User: A tryptophan on one strand of my target, a CULT domain-containing protein from Emiliania huxleyi, lies beneath a nanobody's CDR3 loop. How is that interface arranged?

Target sequence: LVCAQCGSPISTAEELCTERVDTFARAVYAYELDVLDEEAWCYSATNPSDTRFDVARFRLPADAARACRLRFEGVPTAEHSWFPPFLWSMACCERCRSHLGWAFHREGASTPEFVGLILTHL

Starting nanobody: QVQLVETGGGLVQPGGSLKLSCAASGSLFRFYTLGWYRQAPGKQRELVATMTSDGRTNSEDSVKGRFTISRDNAKNTVYLQMNSLKPEDTAVYYCNANLDYGPALEYWGQGTQVTVSS

The predicted pose of the binder on its target:
């Protein structure tokens, strides 16, 4: 998968988290979808402006060169997190700064445990 | 939490101009849709102008051509330039911020009074 805006490589099937998370916010519902030829649990959330985000979860790549293709912006916050108890920050394309989703952090962690990437932005 | 603080309100004659400012705290300013709303005594709060995070603007018909919304992401500040002011523009003006493409994060300022009177 690549950034829809600039084509920068972002993620592959290797990083795809296919398993259903145990807990997500009431504003979120889960469904199954084929992503990168894998059946994976995906998540739909609608913000108050009625914008719908269809999100798949990805681990960060183990390869540091590929991991740096995402830029995380903002101080992680638990406020209205779609995947409690994780704190969230914005995840953007490092190359073009386009918004691609959110990084989800455990409290005190130096790196996110996963990123939720918006399928239509990839 | 984001704090929004409006300044620039005051008393002005009809036909005059004012520029409102709203300073925001926090590091996510560039991701907000920013807006100006107003509320006159005895009326509902109404939208005046908005600007999305990518710079698209919208404004109420009664202020088009007279009011201009702008933003400076480096200063975490949104502005409302108000020209050709009329007595019906008298209201408390509120700054609003909504996170674009994210969880339900909405913030309001405390407001600044604009009075257009001779």
């Amino acid at each position: 998968l690549v950034c829809a805006q600039c084509g920068s490589p972002i993620s592959t099937a290797e990083e795809l988290c296919t398993e259903r998370v145990d807990t997500f916010a009431r504003a979120v519902y889960a469904y199954e979808l084929d992503v990168l030829d894998e059946e994976a649990w995906c998540y739909s959330a609608t913000n108050p402006s009625d914008t719908r985000f269809d999100v798949a979860r990805f681990r960060l790549p183990a390869d540091a060169a590929r991991a740096c293709r995402l830029r995380f912006e903002g101080v992680p916050t638990a406020e209205h997190s779609w995947f409690p108890p994780f704190l969230w920050s914005m995840a953007c394309c490092e190359r073009c700064r386009s918004h691609l989703g959110w990084a989800f952090h455990r409290e005190g962690a130096s790196t996110p445990e996963f990123v939720g990437l918006i399928l239509t932005h990839l | 939490q984001v704090q929004l603080v409006e300044t620039g309100g005051g008393l002005v004659q009809p036909g005059g101009s004012l520029k409102l400012s709203c300073a925001a705290s926090g590091s996510l300013f560039r991701f907000y849709t920013l807006g100006w709303y107003r509320q006159a005594p005895g009326k509902q709060r109404e939208l005046v102008a908005t600007m999305t995070s990518d710079g698209r603007t919208n404004s109420e018909d009664s202020v088009k051509g007279r009011f201009t919304i702008s933003r400076d992401n480096a200063k975490n500040t949104v502005y409302l330039q108000m020209n050709s002011l009329k007595p019906e523009d008298t209201a408390v003006y509120y700054c609003n911020a909504n996170l674009d493409y994210g969880p339900a994060l909405e913030y309001w300022g405390q407001g600044t009074q604009v009075t257009v009177s001779s």

Model: Numbering runs sequentially along each chain, without an antibody scheme. That tryptophan is the target's Trp88, touched by the binder's Leu99, Pro103 and Leu105. In CDR1, Leu28 and Phe31 rest against the target's Glu73 and Met90, while Arg30 forms a salt bridge with Glu73. Every structure and binding outcome here is computed, and nothing is measured.

User: What does Tyr101Ala do in CDR3?

Model: It gives a predicted gain and becomes the working design. The tyrosine leans on the target's Phe53 and His99. Alanine gives that up but makes a backbone hydrogen bond to the target's Trp102, while the binder's Leu105 leaves the target's His80. Removing the ring may let the main chain settle closer.

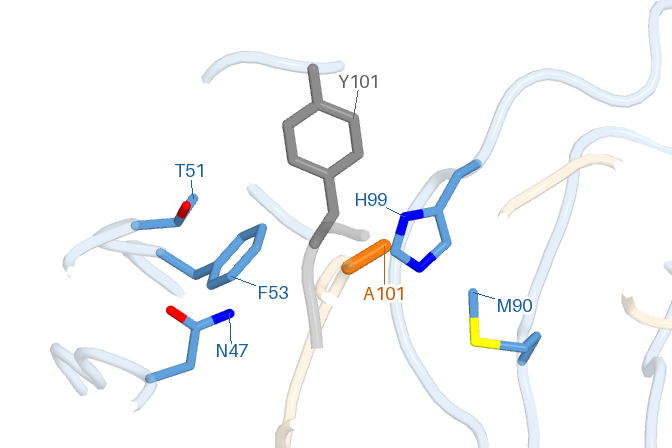
Tyr101Ala near the target's Phe53 and His99, with the old side chain gray, the new one orange and target residues blue. These views use one predicted model apiece and draw its polar contacts as dashes; only those that persist from model to model count as bonds in the text.

User: What about Arg30Gln in CDR1 with Gly102Asn in CDR3?

Model: The pair is predicted to diminish binding sharply, leaving no reliable pose. In the working design, Arg30 pairs with the target's Glu73 and hydrogen-bonds to its Arg97 backbone, while Gly102 makes a backbone hydrogen bond to its Asn47. Losing the charge or crowding the glycine's place could each be responsible.

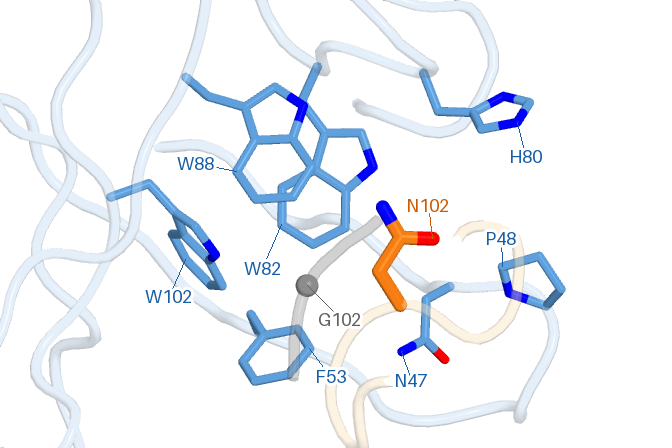
Gly102Asn laid onto the earlier pose, near the target's Asn47, Trp82 and Trp102.

User: And Gly102Asp alone?

Model: That is a predicted loss, again with an uncertain placement. Glycine's bond to the target's Asn47 needs no side chain, and a carboxylate may fit poorly among the nearby aromatic rings.

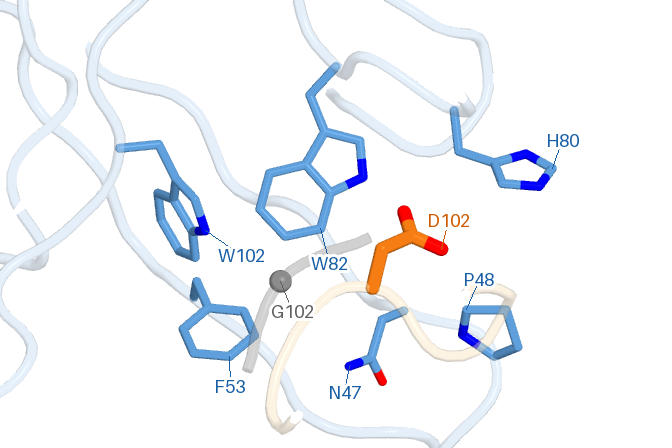
Gly102Asp laid onto the earlier pose, near the target's Asn47, Phe53 and Trp82.

User: How does Ser27Arg in CDR1 fare with Asp100Ala and Gly102Val?

Model: A large predicted loss follows, with no dependable pose. Beforehand, Ser27 only grazes the target's Glu73 and Gly74, and Asp100 brushes the region around its Asn47. Replacing the glycine is a plausible cause, but these swaps cannot be separated.

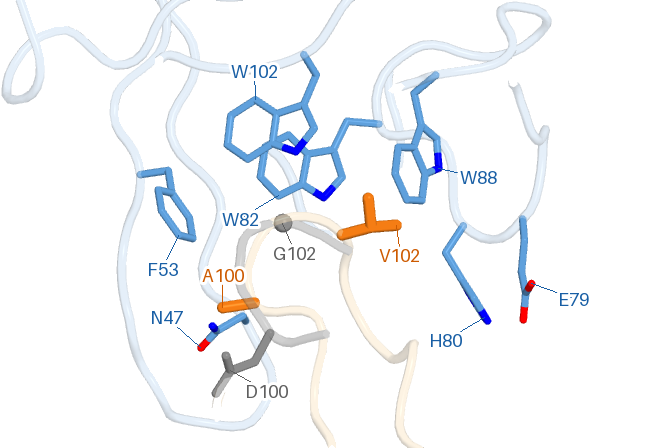
Gly102Val and Asp100Ala near the target's Asn47, Phe53 and Trp102.

User: What happens with Ala104Asn in CDR3?

Model: Predicted binding is essentially unchanged, so the working design keeps alanine. Both residues touch the target's Pro48, and the amide adds hydrogen bonds to its Asn47 and Ser49. Those may only repay the cost of displacing water.

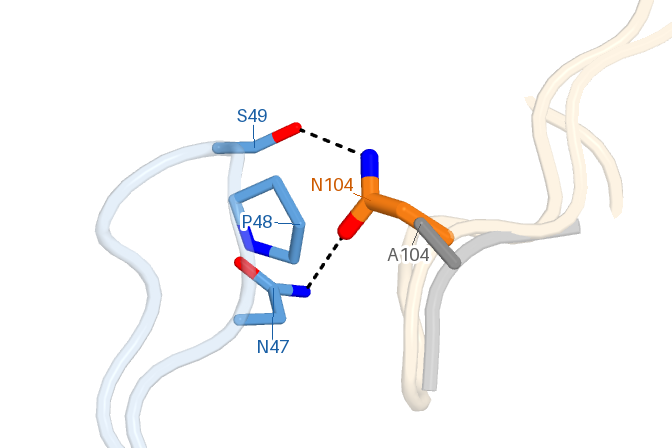
Ala104Asn beside the target's Asn47, Pro48 and Ser49.

User: And Leu28Met together with Pro103Phe?

Model: This variant is predicted to diminish binding. Leu28 lies against the target's Glu73, Gly74 and Met90, whereas methionine keeps Gly74 and shifts toward Trp88. Phenylalanine retains proline's contacts with the target's His80, Trp82 and Trp88 and reaches further, to Trp102 and Phe104. However, the binder's Gly102 loses its bond to the target's Asn47, so the extra contact may come with a displaced loop. Neither swap is isolated.

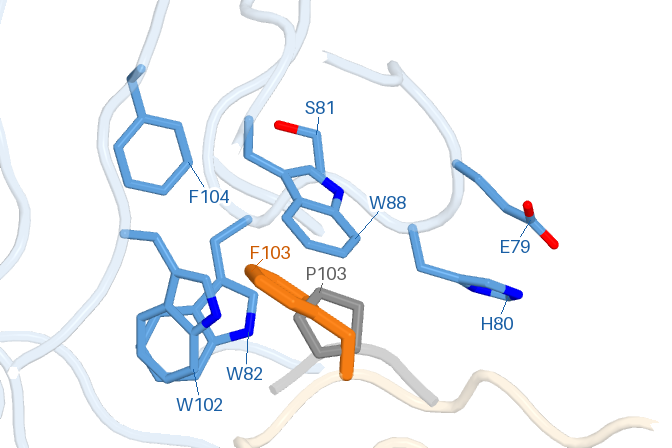
Pro103Phe among the target's His80, Trp82, Trp88, Trp102 and Phe104.

User: What does Leu99Asp do in CDR3?

Model: It brings a large predicted loss, and the nanobody has no convincing placement. Leucine covers part of the target's Trp88. Aspartate is shorter and charged, probably a poor partner for that nonpolar surface.

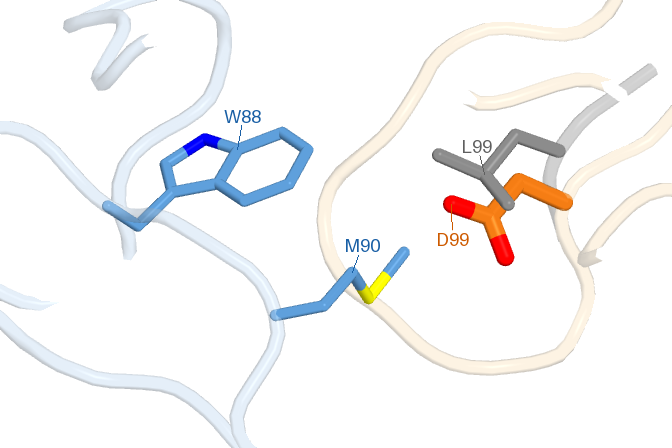
Leu99Asp near the target's Trp88 and Met90.

User: How about Phe31Leu in CDR1?

Model: The result is a predicted loss, with the pose in doubt. Phenylalanine spans the target's Glu73, Met90, Cys92 and His99. Leucine is also hydrophobic, so the patch seems to favor a broad, flat ring.

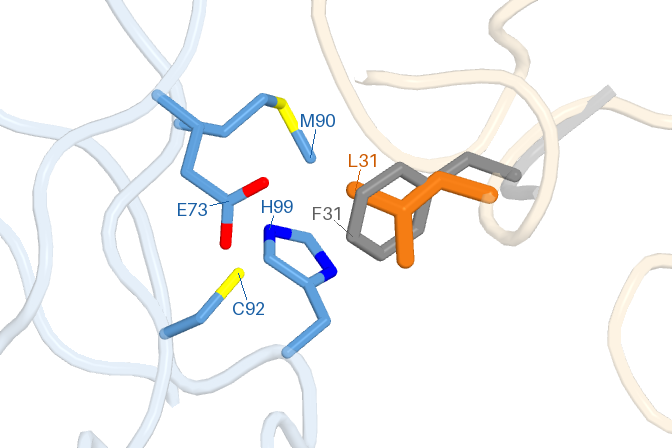
Phe31Leu near the target's Glu73, Met90, Cys92 and His99.

User: And Phe31Trp combined with Ala104Asn?

Model: Together they are predicted to boost binding, and both enter the working design. Tryptophan keeps phenylalanine's contacts and adds a hydrogen bond to the target's Glu73, which its ring NH can donate. Asn104 again bonds to the target's Asn47 and Ser49, and the binder's Leu99 now reaches Met90 on the target. Since Ala104Asn alone is neutral, tryptophan is the likelier source, though the two may cooperate.

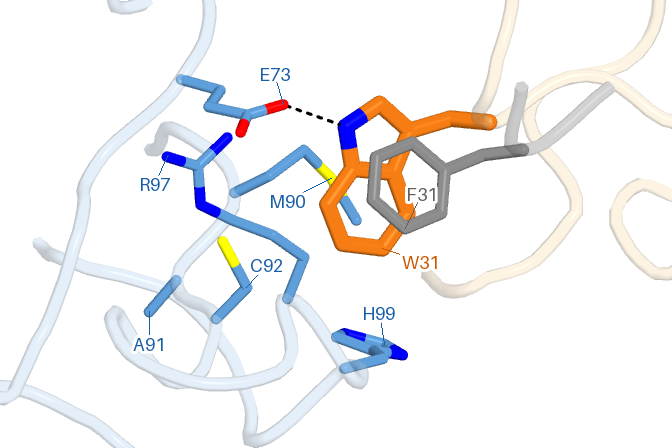
Phe31Trp beside the target's Glu73, Met90, Cys92 and His99.

User: What about Pro103Val by itself?

Model: The predicted loss is large. Proline nestles among the target's His80, Trp82 and Trp88, but valine holds only Trp88. The binder's Asp100 also loses the backbone hydrogen bond it makes to the target's Asn47 in the working design. Proline's ring probably both suits the aromatic pocket and shapes the loop.

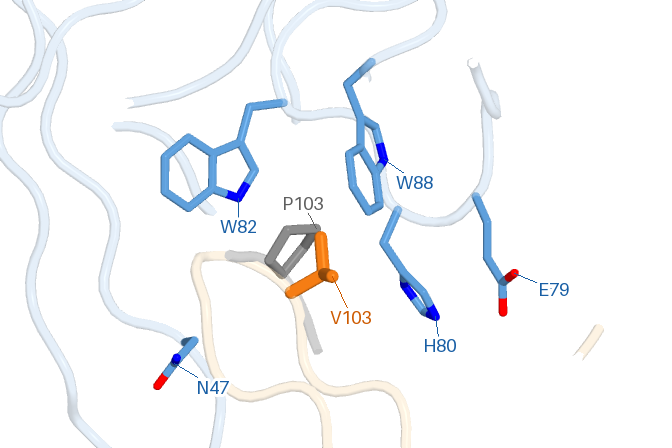
Pro103Val near the target's His80, Trp82 and Trp88.

User: How do Arg30His, Ala101Phe and Gly102Thr fare together?

Model: They are predicted to diminish binding severely, and no trustworthy pose emerges. Histidine is shorter than arginine and mostly uncharged, so it is unlikely to preserve the salt bridge to the target's Glu73. The other swaps add bulk where the binder's backbone bonds to the target's Trp102 and Asn47. Any of them could contribute.

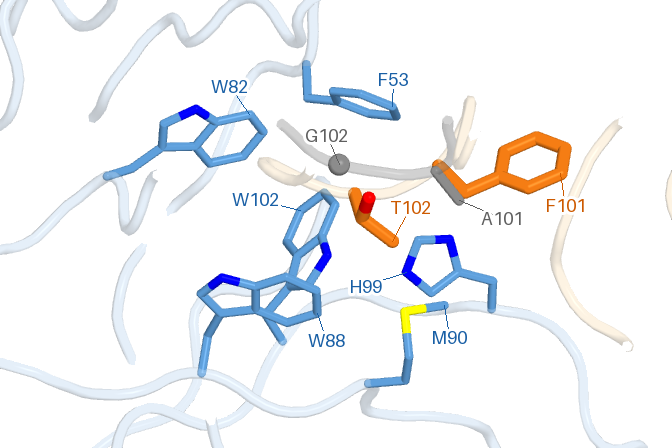
Gly102Thr and Ala101Phe near the target's Phe53, His99 and Trp102.

User: What does Gly102Met do alone?

Model: It produces a large predicted loss. Methionine contacts the target's Trp102, but the backbone bond to its Asn47 disappears, as does the binder's Arg30 bond to the target's Arg97. New contacts elsewhere do not compensate. With aspartate also unfavorable, this position appears to need glycine's small size or backbone freedom.

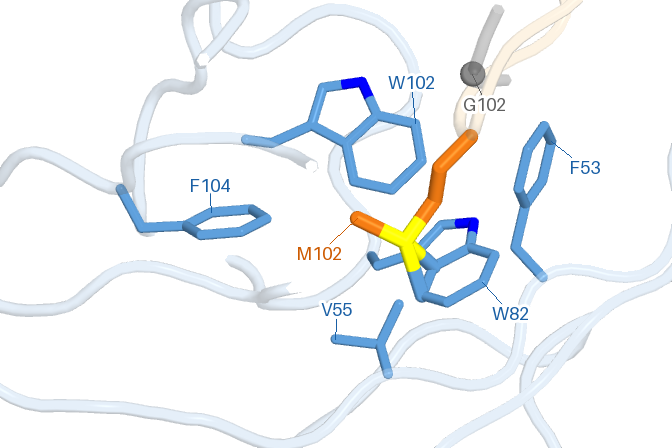
Gly102Met near the target's Phe53, Trp82 and Trp102.

User: And Ala101Pro?

Model: Binding is predicted to diminish greatly. Alanine's backbone hydrogen bond to the target's Trp102 gives way to contact with its His99, although the binder's Asp100 gains a bond to the target's Ser49. Proline lacks a backbone NH and restricts the chain, and either feature could explain the missing bond.

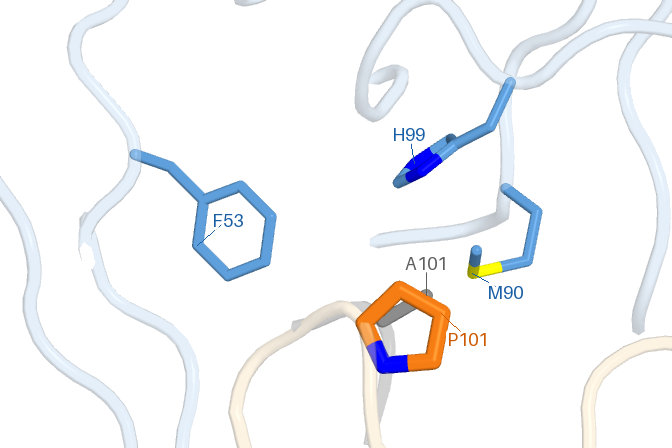
Ala101Pro near the target's Phe53, Met90 and His99.

User: What about Asn58Lys in CDR2, with Asn98Leu and Ala101Gln in CDR3?

Model: This variant shows a predicted gain, and all three swaps join the working design. Position 58 has no consistent target contact before or after, position 98 still only skims the target's Ser49, and Gln101 keeps the backbone bond to its Trp102. The contacts do not explain the gain, though they show that position 101 can accept a longer side chain.

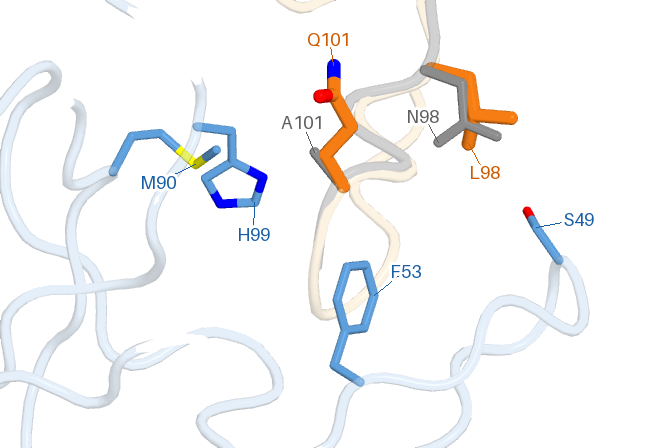
Ala101Gln and Asn98Leu near the target's Ser49, Phe53 and His99.

User: How does Ser27Leu do with Pro103Ile?

Model: The pair gives a steep predicted loss and no settled pose. Ser27 has only marginal contact with the target's Gly74 and Val75, whereas Pro103 occupies the aromatic pocket. Isoleucine branches near the backbone like valine and may share its problem, but Ser27Leu could also matter.

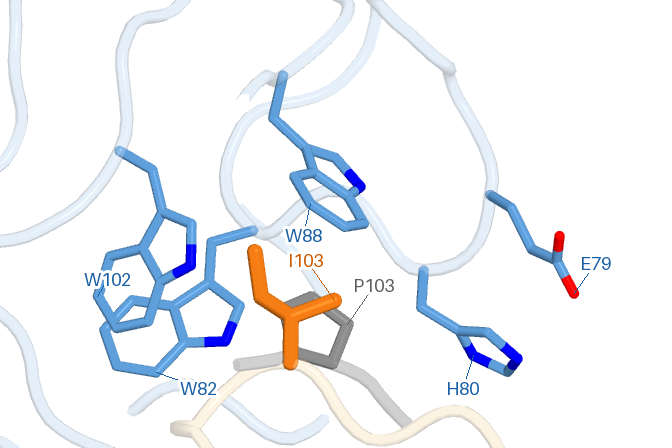
Pro103Ile near the target's His80, Trp82 and Trp88.

User: And Arg30Leu, Pro103Gly and Leu105Tyr together?

Model: Here the predicted loss is large, and the complex cannot be modelled with confidence. Leucine cannot form a salt bridge with the target's Glu73, and glycine lacks the ring that fills the pocket. Tyrosine adds bulk where Leu105 meets the target's Glu79 and Trp88. Their separate effects are unknown.

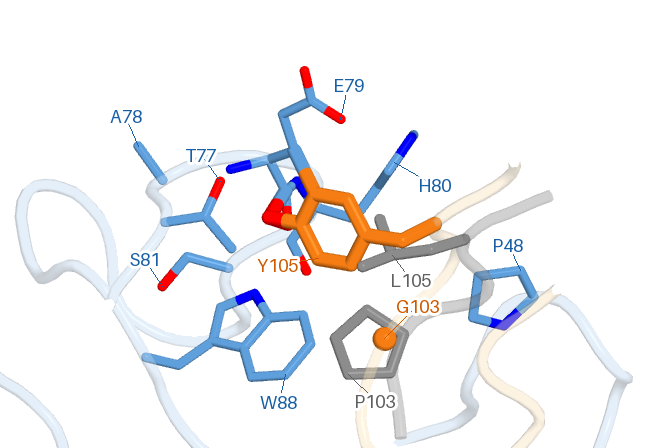
Leu105Tyr and Pro103Gly near the target's Glu79, His80 and Trp88.

User: What happens with Leu99Ile?

Model: It is predicted to diminish binding. Leucine touches the target's Trp88 and Met90, while isoleucine keeps no stable contact. The two are the same size, so the position of the branch seems to matter as well as hydrophobicity.

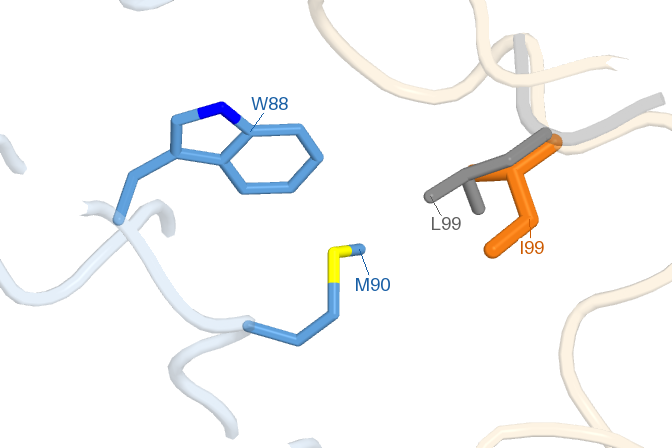
Leu99Ile near the target's Trp88 and Met90.

User: And Leu28Gln with Asp100Pro?

Model: That combination means a large predicted loss. Glutamine stays against the target's Gly74 and Met90 and trades leucine's contact with Glu73 for a hydrogen bond to that residue's backbone. Pro100 keeps the backbone bond to the target's Asn47. These contacts do not account for the drop, though burying an amide or stiffening CDR3 might.

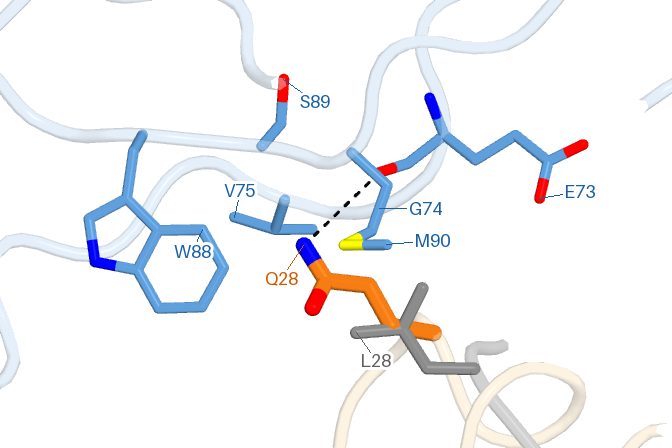
Leu28Gln near the target's Glu73, Gly74 and Met90.

User: Which design comes out best overall?

Model: It is the one carrying Phe31Trp, Asn58Lys, Asn98Leu, Tyr101Gln and Ala104Asn relative to the start. Its predicted gain is large, and its modelled interface is moderately confident.

Final nanobody: QVQLVETGGGLVQPGGSLKLSCAASGSLFRWYTLGWYRQAPGKQRELVATMTSDGRTKSEDSVKGRFTISRDNAKNTVYLQMNSLKPEDTAVYYCNALLDQGPNLEYWGQGTQVTVSS

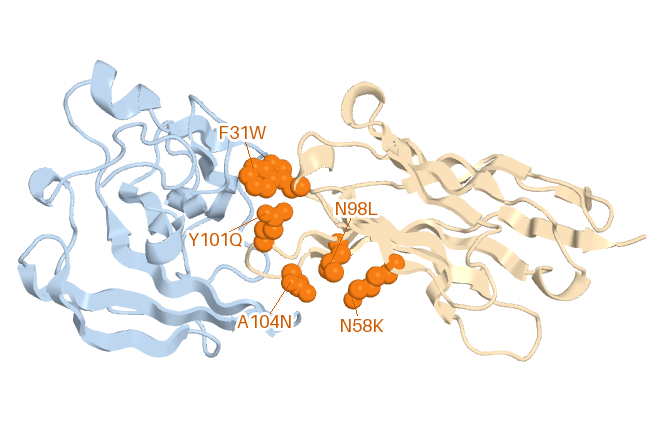
The final complex, with the target pale blue, the binder pale orange and side chains that differ from the start shown as orange spheres.

User: What does this target want from a binder?

Model: In CDR1, the predictions favor a large aromatic at position 31, with tryptophan both covering the target's Met90 and Cys92 and bonding to its Glu73. Arg30 and Leu28 are worth keeping beside that glutamate, although they are only ever replaced alongside other swaps.

In CDR3, they favor Leu99 against the target's Trp88 and Met90, and Pro103 among its His80, Trp82 and Trp88, with Leu105 alongside. Between them, the binder's backbone bonds to the target's Asn47 and Trp102, which suits glycine at 102 and alanine or glutamine at 101. Asn104 adds hydrogen bonds but no predicted gain alone.

The predictions argue against any side chain at 102, proline or tyrosine at 101, aspartate or isoleucine at 99, leucine at 31, and replacing Pro103. Extra contacts tend not to help when they come at the cost of the loop's backbone hydrogen bonds.